A tryptophan in a loop, near an arginine and a glutamate on the neighbouring strands, is the landmark of this site on an SSI family serine proteinase inhibitor from Planosporangium. The binder is an antibody Fv with a heavy chain (HC) and a light chain (LC).

Target: MTAPSAATLSAARTTLLLTAARGEDGDRVDRTAVLTCAPAGGTHPAASQACGELSSVAGEVAALSEGSGSCILMYDPVTVTLRGWWQGEEKYFRATYSNSCVLHRQTHAVFDF

Starting design: VH: QVQLQESGPGLVAPSQSLSITCTVSGFSLTSYSVNWVRQPPGKGLEWLGMIKKDGSTSYNSALKSRLSISKDNSKSQVFLKMNSLHTDDTARYYCARNNPDFILYWGQGTTLTVSS VL: DIVLTQSPASLSASVGETVTITCRASGNVVYLVAWYQQKQGKSPQLLVYYAQVLVDGVPSRFSGSGSGTQYSLKINSLQPDDFGSYYCQHGDRSATTFGGGTKLEIK

All structures and binding outcomes here are computed, not measured. Numbering is sequential along each chain, and residues without HC or LC belong to the target. Each variant is built on the baseline, the best design so far, and compared with it.

Is the variant with LC Y31M, LC Y49F and LC Y50Q a stronger or weaker binder than the baseline?

Result: Much weaker, by prediction. In the baseline, LC Y31 lies against L17 and T32, LC Y49 against L9 and T15, and LC Y50 against L17 and G84. The variant cannot be placed reliably, and no single mutation can be blamed.

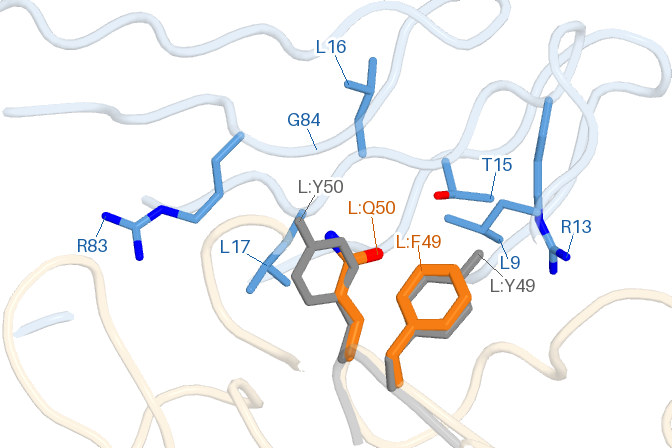
LC Y50Q and LC Y49F near T15, L17 and G84, with old side chains gray, new ones orange and target residues blue. Only one of the repeated predictions is pictured each time, with dashes for its possible hydrogen bonds; a bond that most other predictions lack is treated as absent in the text.

After HC L104I, LC Y31W and LC Y50H, does the binder bind more or less avidly?

Result: Less avidly, the prediction suggests. LC W31 reaches further, adding A33 and V34, but LC H50 keeps only L17. HC I104 touches W85 instead of L9, which HC F102 also leaves. Those losses may outweigh the larger ring's reach.

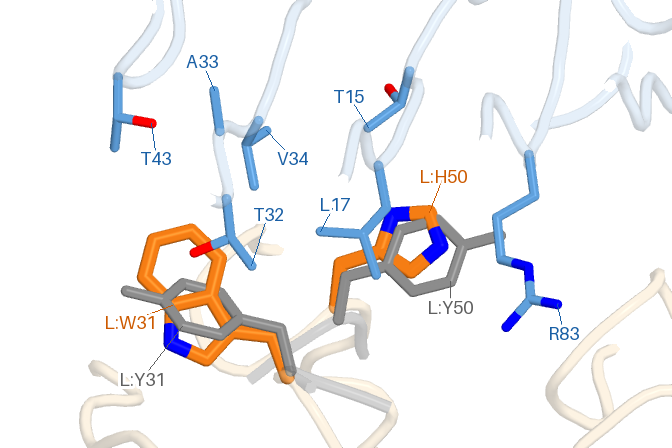
LC Y50H and LC Y31W near L17, T32 and V34.

What's the verdict on LC Y31D, LC Y50I and LC V55L?

Result: Very unfavourable for predicted binding, with no dependable pose. Both tyrosines covering L17 are gone, and aspartate probably suits that greasy surface poorly. The effect at LC 55, previously against A7, cannot be separated.

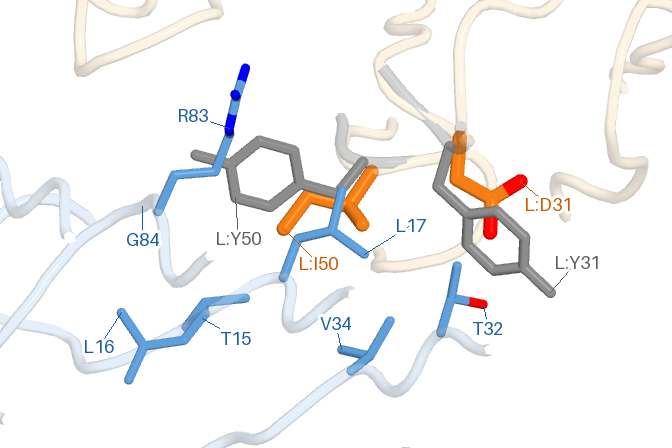
LC Y50I and LC Y31D near L17, T32 and G84.

Does LC L32W give the target a stronger partner?

Result: No, a far weaker one is predicted, and its position is uncertain. LC L32, in CDR-L1, fits against L17 and R83, where an indole may be too bulky.

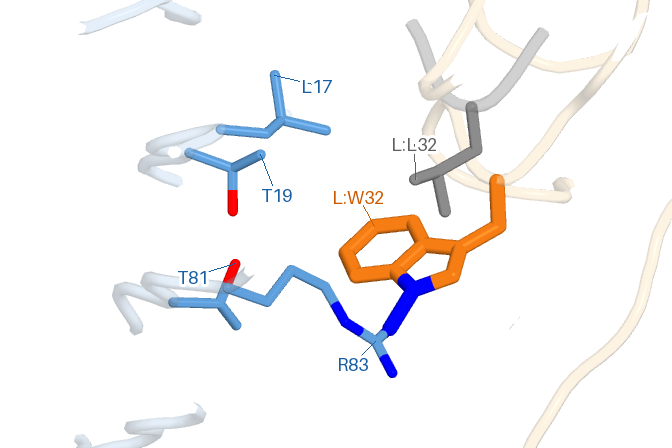
LC L32W near L17 and R83.

How do HC P100M and LC V30A affect recognition of the target?

Result: Predicted recognition improves, and this becomes the baseline. In CDR-H3, HC M100 keeps proline's contacts with W85 and E90 and adds R83, plausibly because it is longer and flexible. LC A30 keeps V29 but gives up T19, while LC Y49 gains W85. The two mutations share the credit.

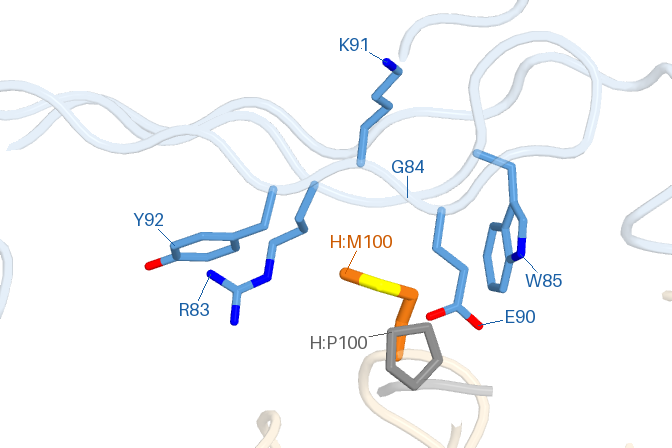
HC P100M near R83, W85 and E90.

Is the variant with HC N99D, LC Q52L and LC V55E stronger or weaker?

Result: Stronger, as modelled, and all three mutations carry forward. LC E55 forms a salt bridge with R13 where valine had no steady contact, and LC L52 offers V34 a hydrophobic partner. The pose shifts, adding hydrogen bonds from LC Y49 to T15 and between HC M100 and E90 through the backbone. These gains apparently outweigh HC D99's like charge near E90 and several losses, including LC N28's hydrogen bond to the V29 backbone.

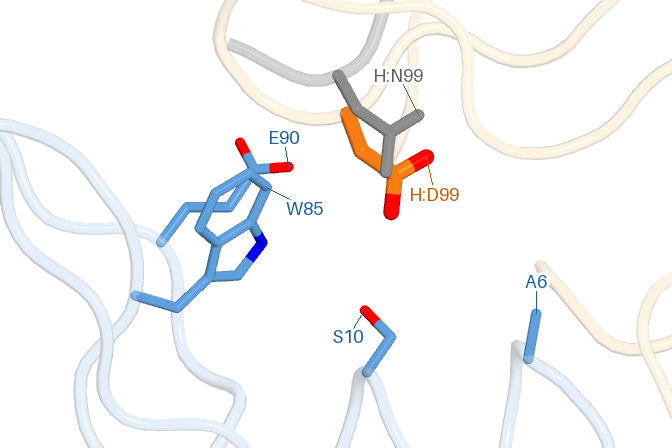
HC N99D near W85 and E90.

After HC M100Y and LC Y31S, is binding more or less avid?

Result: Apparently neither, so the baseline stays. HC Y100 covers the same R83, G84, W85 and E90, trading the E90 hydrogen bond for one to the K91 backbone. LC S31 keeps L17 but loses T32, and LC N28 regains its bond. Gains and losses may cancel.

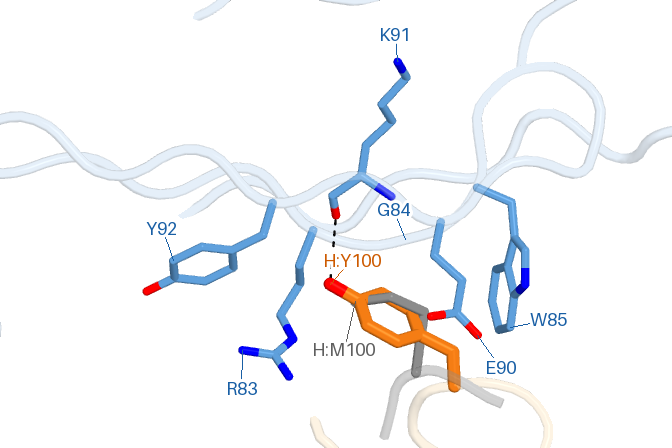
HC M100Y near R83, W85, E90 and K91.

What's the verdict on LC Y49F, LC Y50R and LC D56S?

Result: Strongly unfavourable for computed binding, with no trustworthy pose. Phenylalanine lacks the hydroxyl with which LC Y49 can bond to R13 and T15, and arginine puts a charge where LC Y50 lies against L17, G84 and W85. Either could matter, whereas LC D56 has no steady contact to lose.

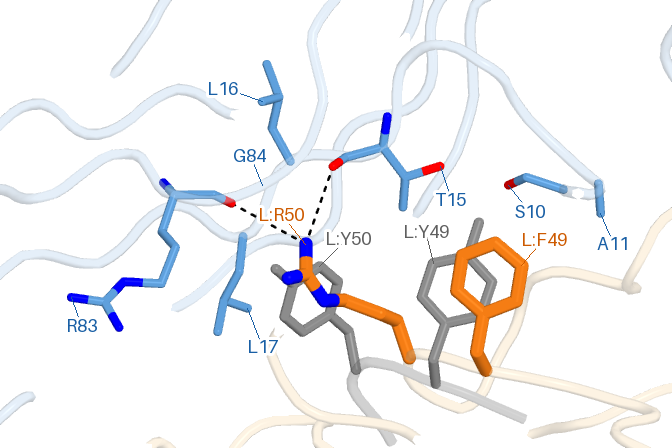
LC Y50R and LC Y49F near T15, L17 and G84.

Does LC Y31M alone give the target a stronger partner?

Result: Yes, a stronger one is predicted, and it becomes the baseline. Methionine only grazes L17, T32 and V34, but LC N28 recovers its bond to the V29 backbone. That bond also returns with LC S31 without an overall gain, so the contacts explain this only partly.

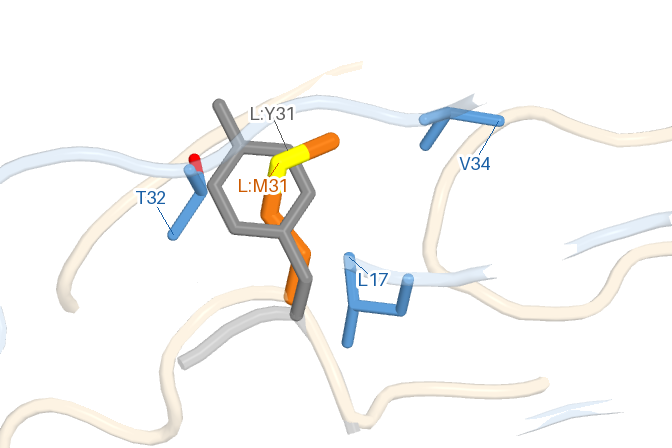
LC Y31M near L17, T32 and V34.

What does HC D99G do to recognition?

Result: Predicted recognition is essentially the same, and the aspartate stays. Glycine removes the like charge beside E90 and merely brushes W85 and E90, suggesting that this side chain matters little.

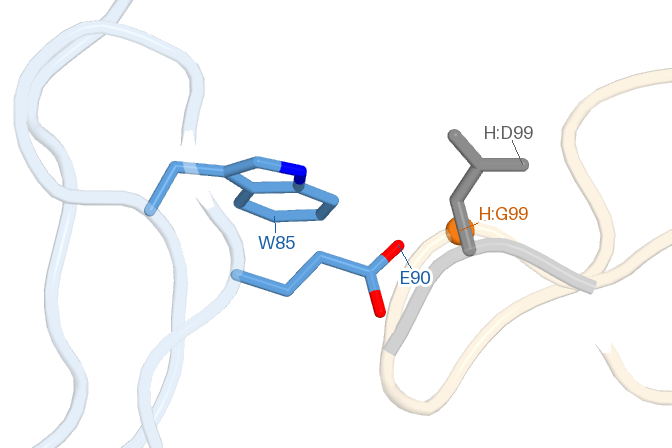
HC D99G near W85 and E90.

Is the variant with HC F102Q and LC D92A stronger or weaker?

Result: Neither; it is predicted to bind equivalently and is not kept. HC 102 skims W85 either way, and LC 92 loses only a faint touch on R83. Both look peripheral, though LC Y49's bond to T15 also disappears.

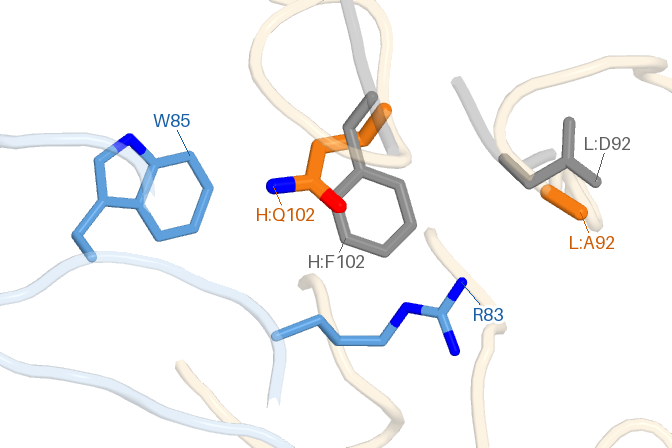
HC F102Q and LC D92A near R83 and W85.

After LC N28D, LC Y49R and LC Y50S, is binding more or less avid?

Result: Far less avid in the prediction, which yields no convincing pose. Both rings against W85 vanish, arginine may repel R13, and aspartate cannot donate LC N28's hydrogen bond to V29. Their separate costs are unknown.

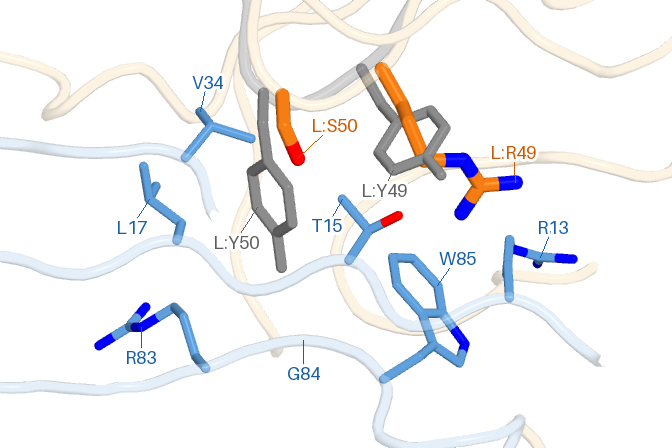
LC Y50S and LC Y49R near R13, L17 and W85.

What's the verdict on HC M100D, LC Y50N and LC V53Q?

Result: Very unfavourable, with much weaker predicted binding and no settled placement. Polar groups replace the side chains covering W85, L17 and T15, and HC D100 would bring a negative charge close to E90. Lost hydrophobic contact is a likely cause.

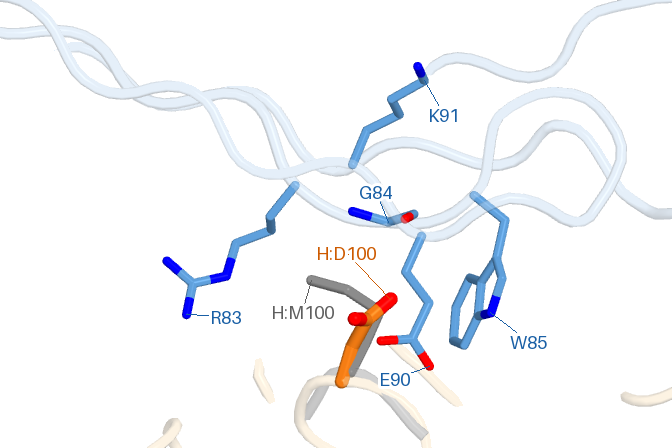
HC M100D, laid onto the earlier design's pose, near R83, W85 and E90.

Do LC L32Y and LC D92T give the target a stronger partner?

Result: No, a weaker one is expected. LC Y32 still meets L17 and R83, but LC T92 has no steady contact and LC R93 leaves Y92. Since alanine at LC 92 appears tolerated, the bulky ring is the likelier cause.

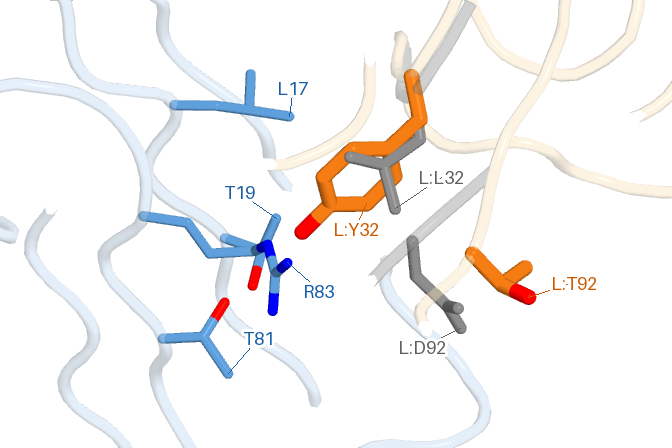
LC L32Y and LC D92T near L17 and R83.

How does LC L52I affect recognition?

Result: Modelled recognition hardly changes, and leucine stays. Both isomers rest on V34, which LC M31 now also contacts. Either branched hydrophobic shape seems to serve.

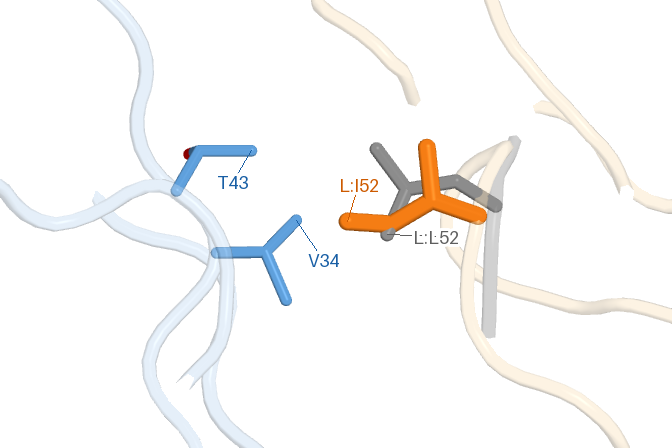
LC L52I near V34 and T43.

Is the variant with HC M100R and LC R93M stronger or weaker?

Result: Weaker, by prediction. HC R100 touches W85, E90 and Y92 but loses R83, G84 and the backbone hydrogen bond, perhaps because R83 repels it. LC M93 removes a like charge near R83 but also gives up Y92.

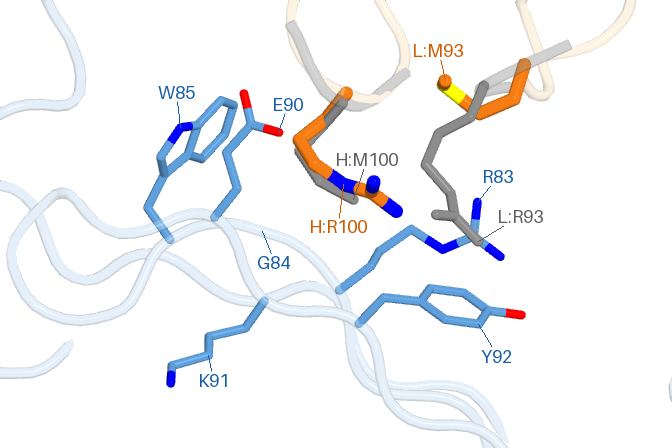
HC M100R and LC R93M near R83, W85, E90 and Y92.

After HC M100Y, LC A30R and LC Y49W, is binding more or less avid?

Result: Much less avid, as computed. HC Y100 repeats its earlier, tolerated contacts, so suspicion falls on the light chain. LC W49 touches R13, T15 and W85 without tyrosine's hydrogen bonds. LC R30 still meets V29, but LC N28 loses its bond there and LC L32 loses R83.

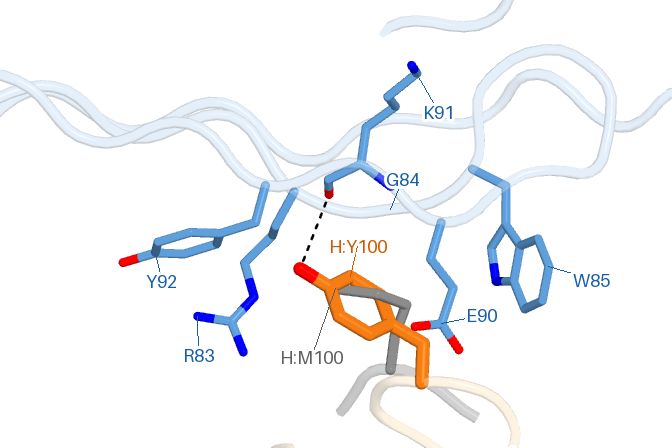
HC M100Y near R83, W85, E90 and K91.

What's the verdict on LC L32W in the current baseline?

Result: Unfavourable, with weaker predicted binding. Tryptophan now sits against L17 and R83, as leucine does, but LC R93 leaves Y92, as it does with LC Y32. A large ring may nudge the neighbouring loop away.

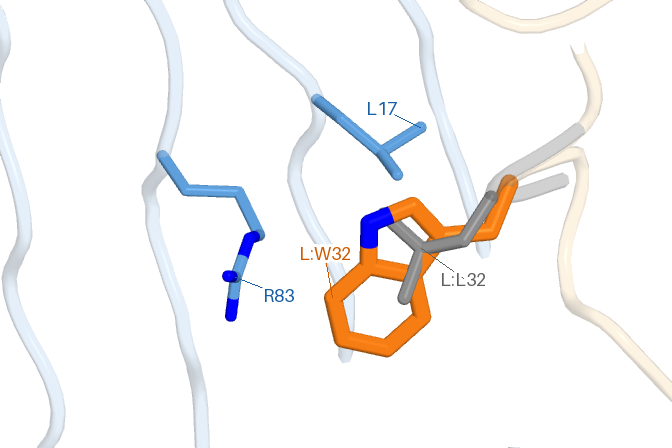
LC L32W near L17 and R83.

The best design carries HC N99D, HC P100M, LC V30A, LC Y31M, LC Q52L and LC V55E. It is predicted to bind far better than the starting design, with a confidently modelled interface.

Final design: VH: QVQLQESGPGLVAPSQSLSITCTVSGFSLTSYSVNWVRQPPGKGLEWLGMIKKDGSTSYNSALKSRLSISKDNSKSQVFLKMNSLHTDDTARYYCARNDMDFILYWGQGTTLTVSS VL: DIVLTQSPASLSASVGETVTITCRASGNVAMLVAWYQQKQGKSPQLLVYYALVLEDGVPSRFSGSGSGTQYSLKINSLQPDDFGSYYCQHGDRSATTFGGGTKLEIK

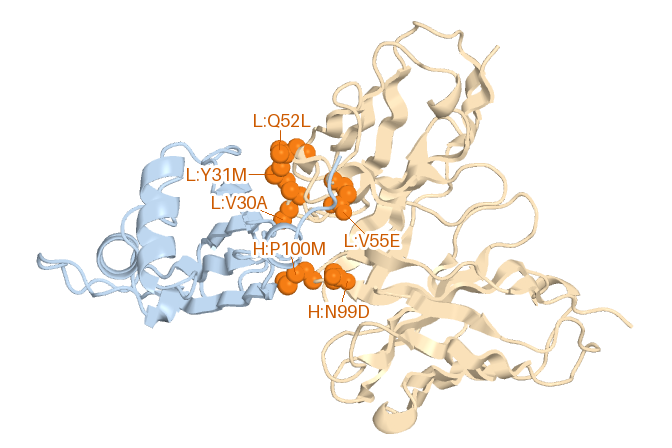
The whole final complex, with the target pale blue, the binder pale orange and side chains that differ from the start as orange spheres.

The predictions favour covering L17 and the stretch from R83 to W85 with uncharged, largely hydrophobic side chains. That means tyrosine at LC 50, leucine at LC 32, and methionine or perhaps tyrosine at HC 100. Tyrosine at LC 49 adds hydrogen bonds to R13 and T15. Every variant replacing LC Y49 or LC Y50 fares worse, although neither is changed alone.

Around this core, the favoured design pairs HC D101 with R83 and LC E55 with R13. It places leucine at LC 52 against V34, where isoleucine also serves, and valine at LC 53 against T15. Methionine is preferred to tyrosine at LC 31, with LC N28 and LC A30 meeting V29. HC 99, HC 102 and LC 92 appear more forgiving. The predictions argue against aromatic bulk at LC 32 and, less directly, against charge at HC 100 or losing the tyrosines at LC 49 and LC 50.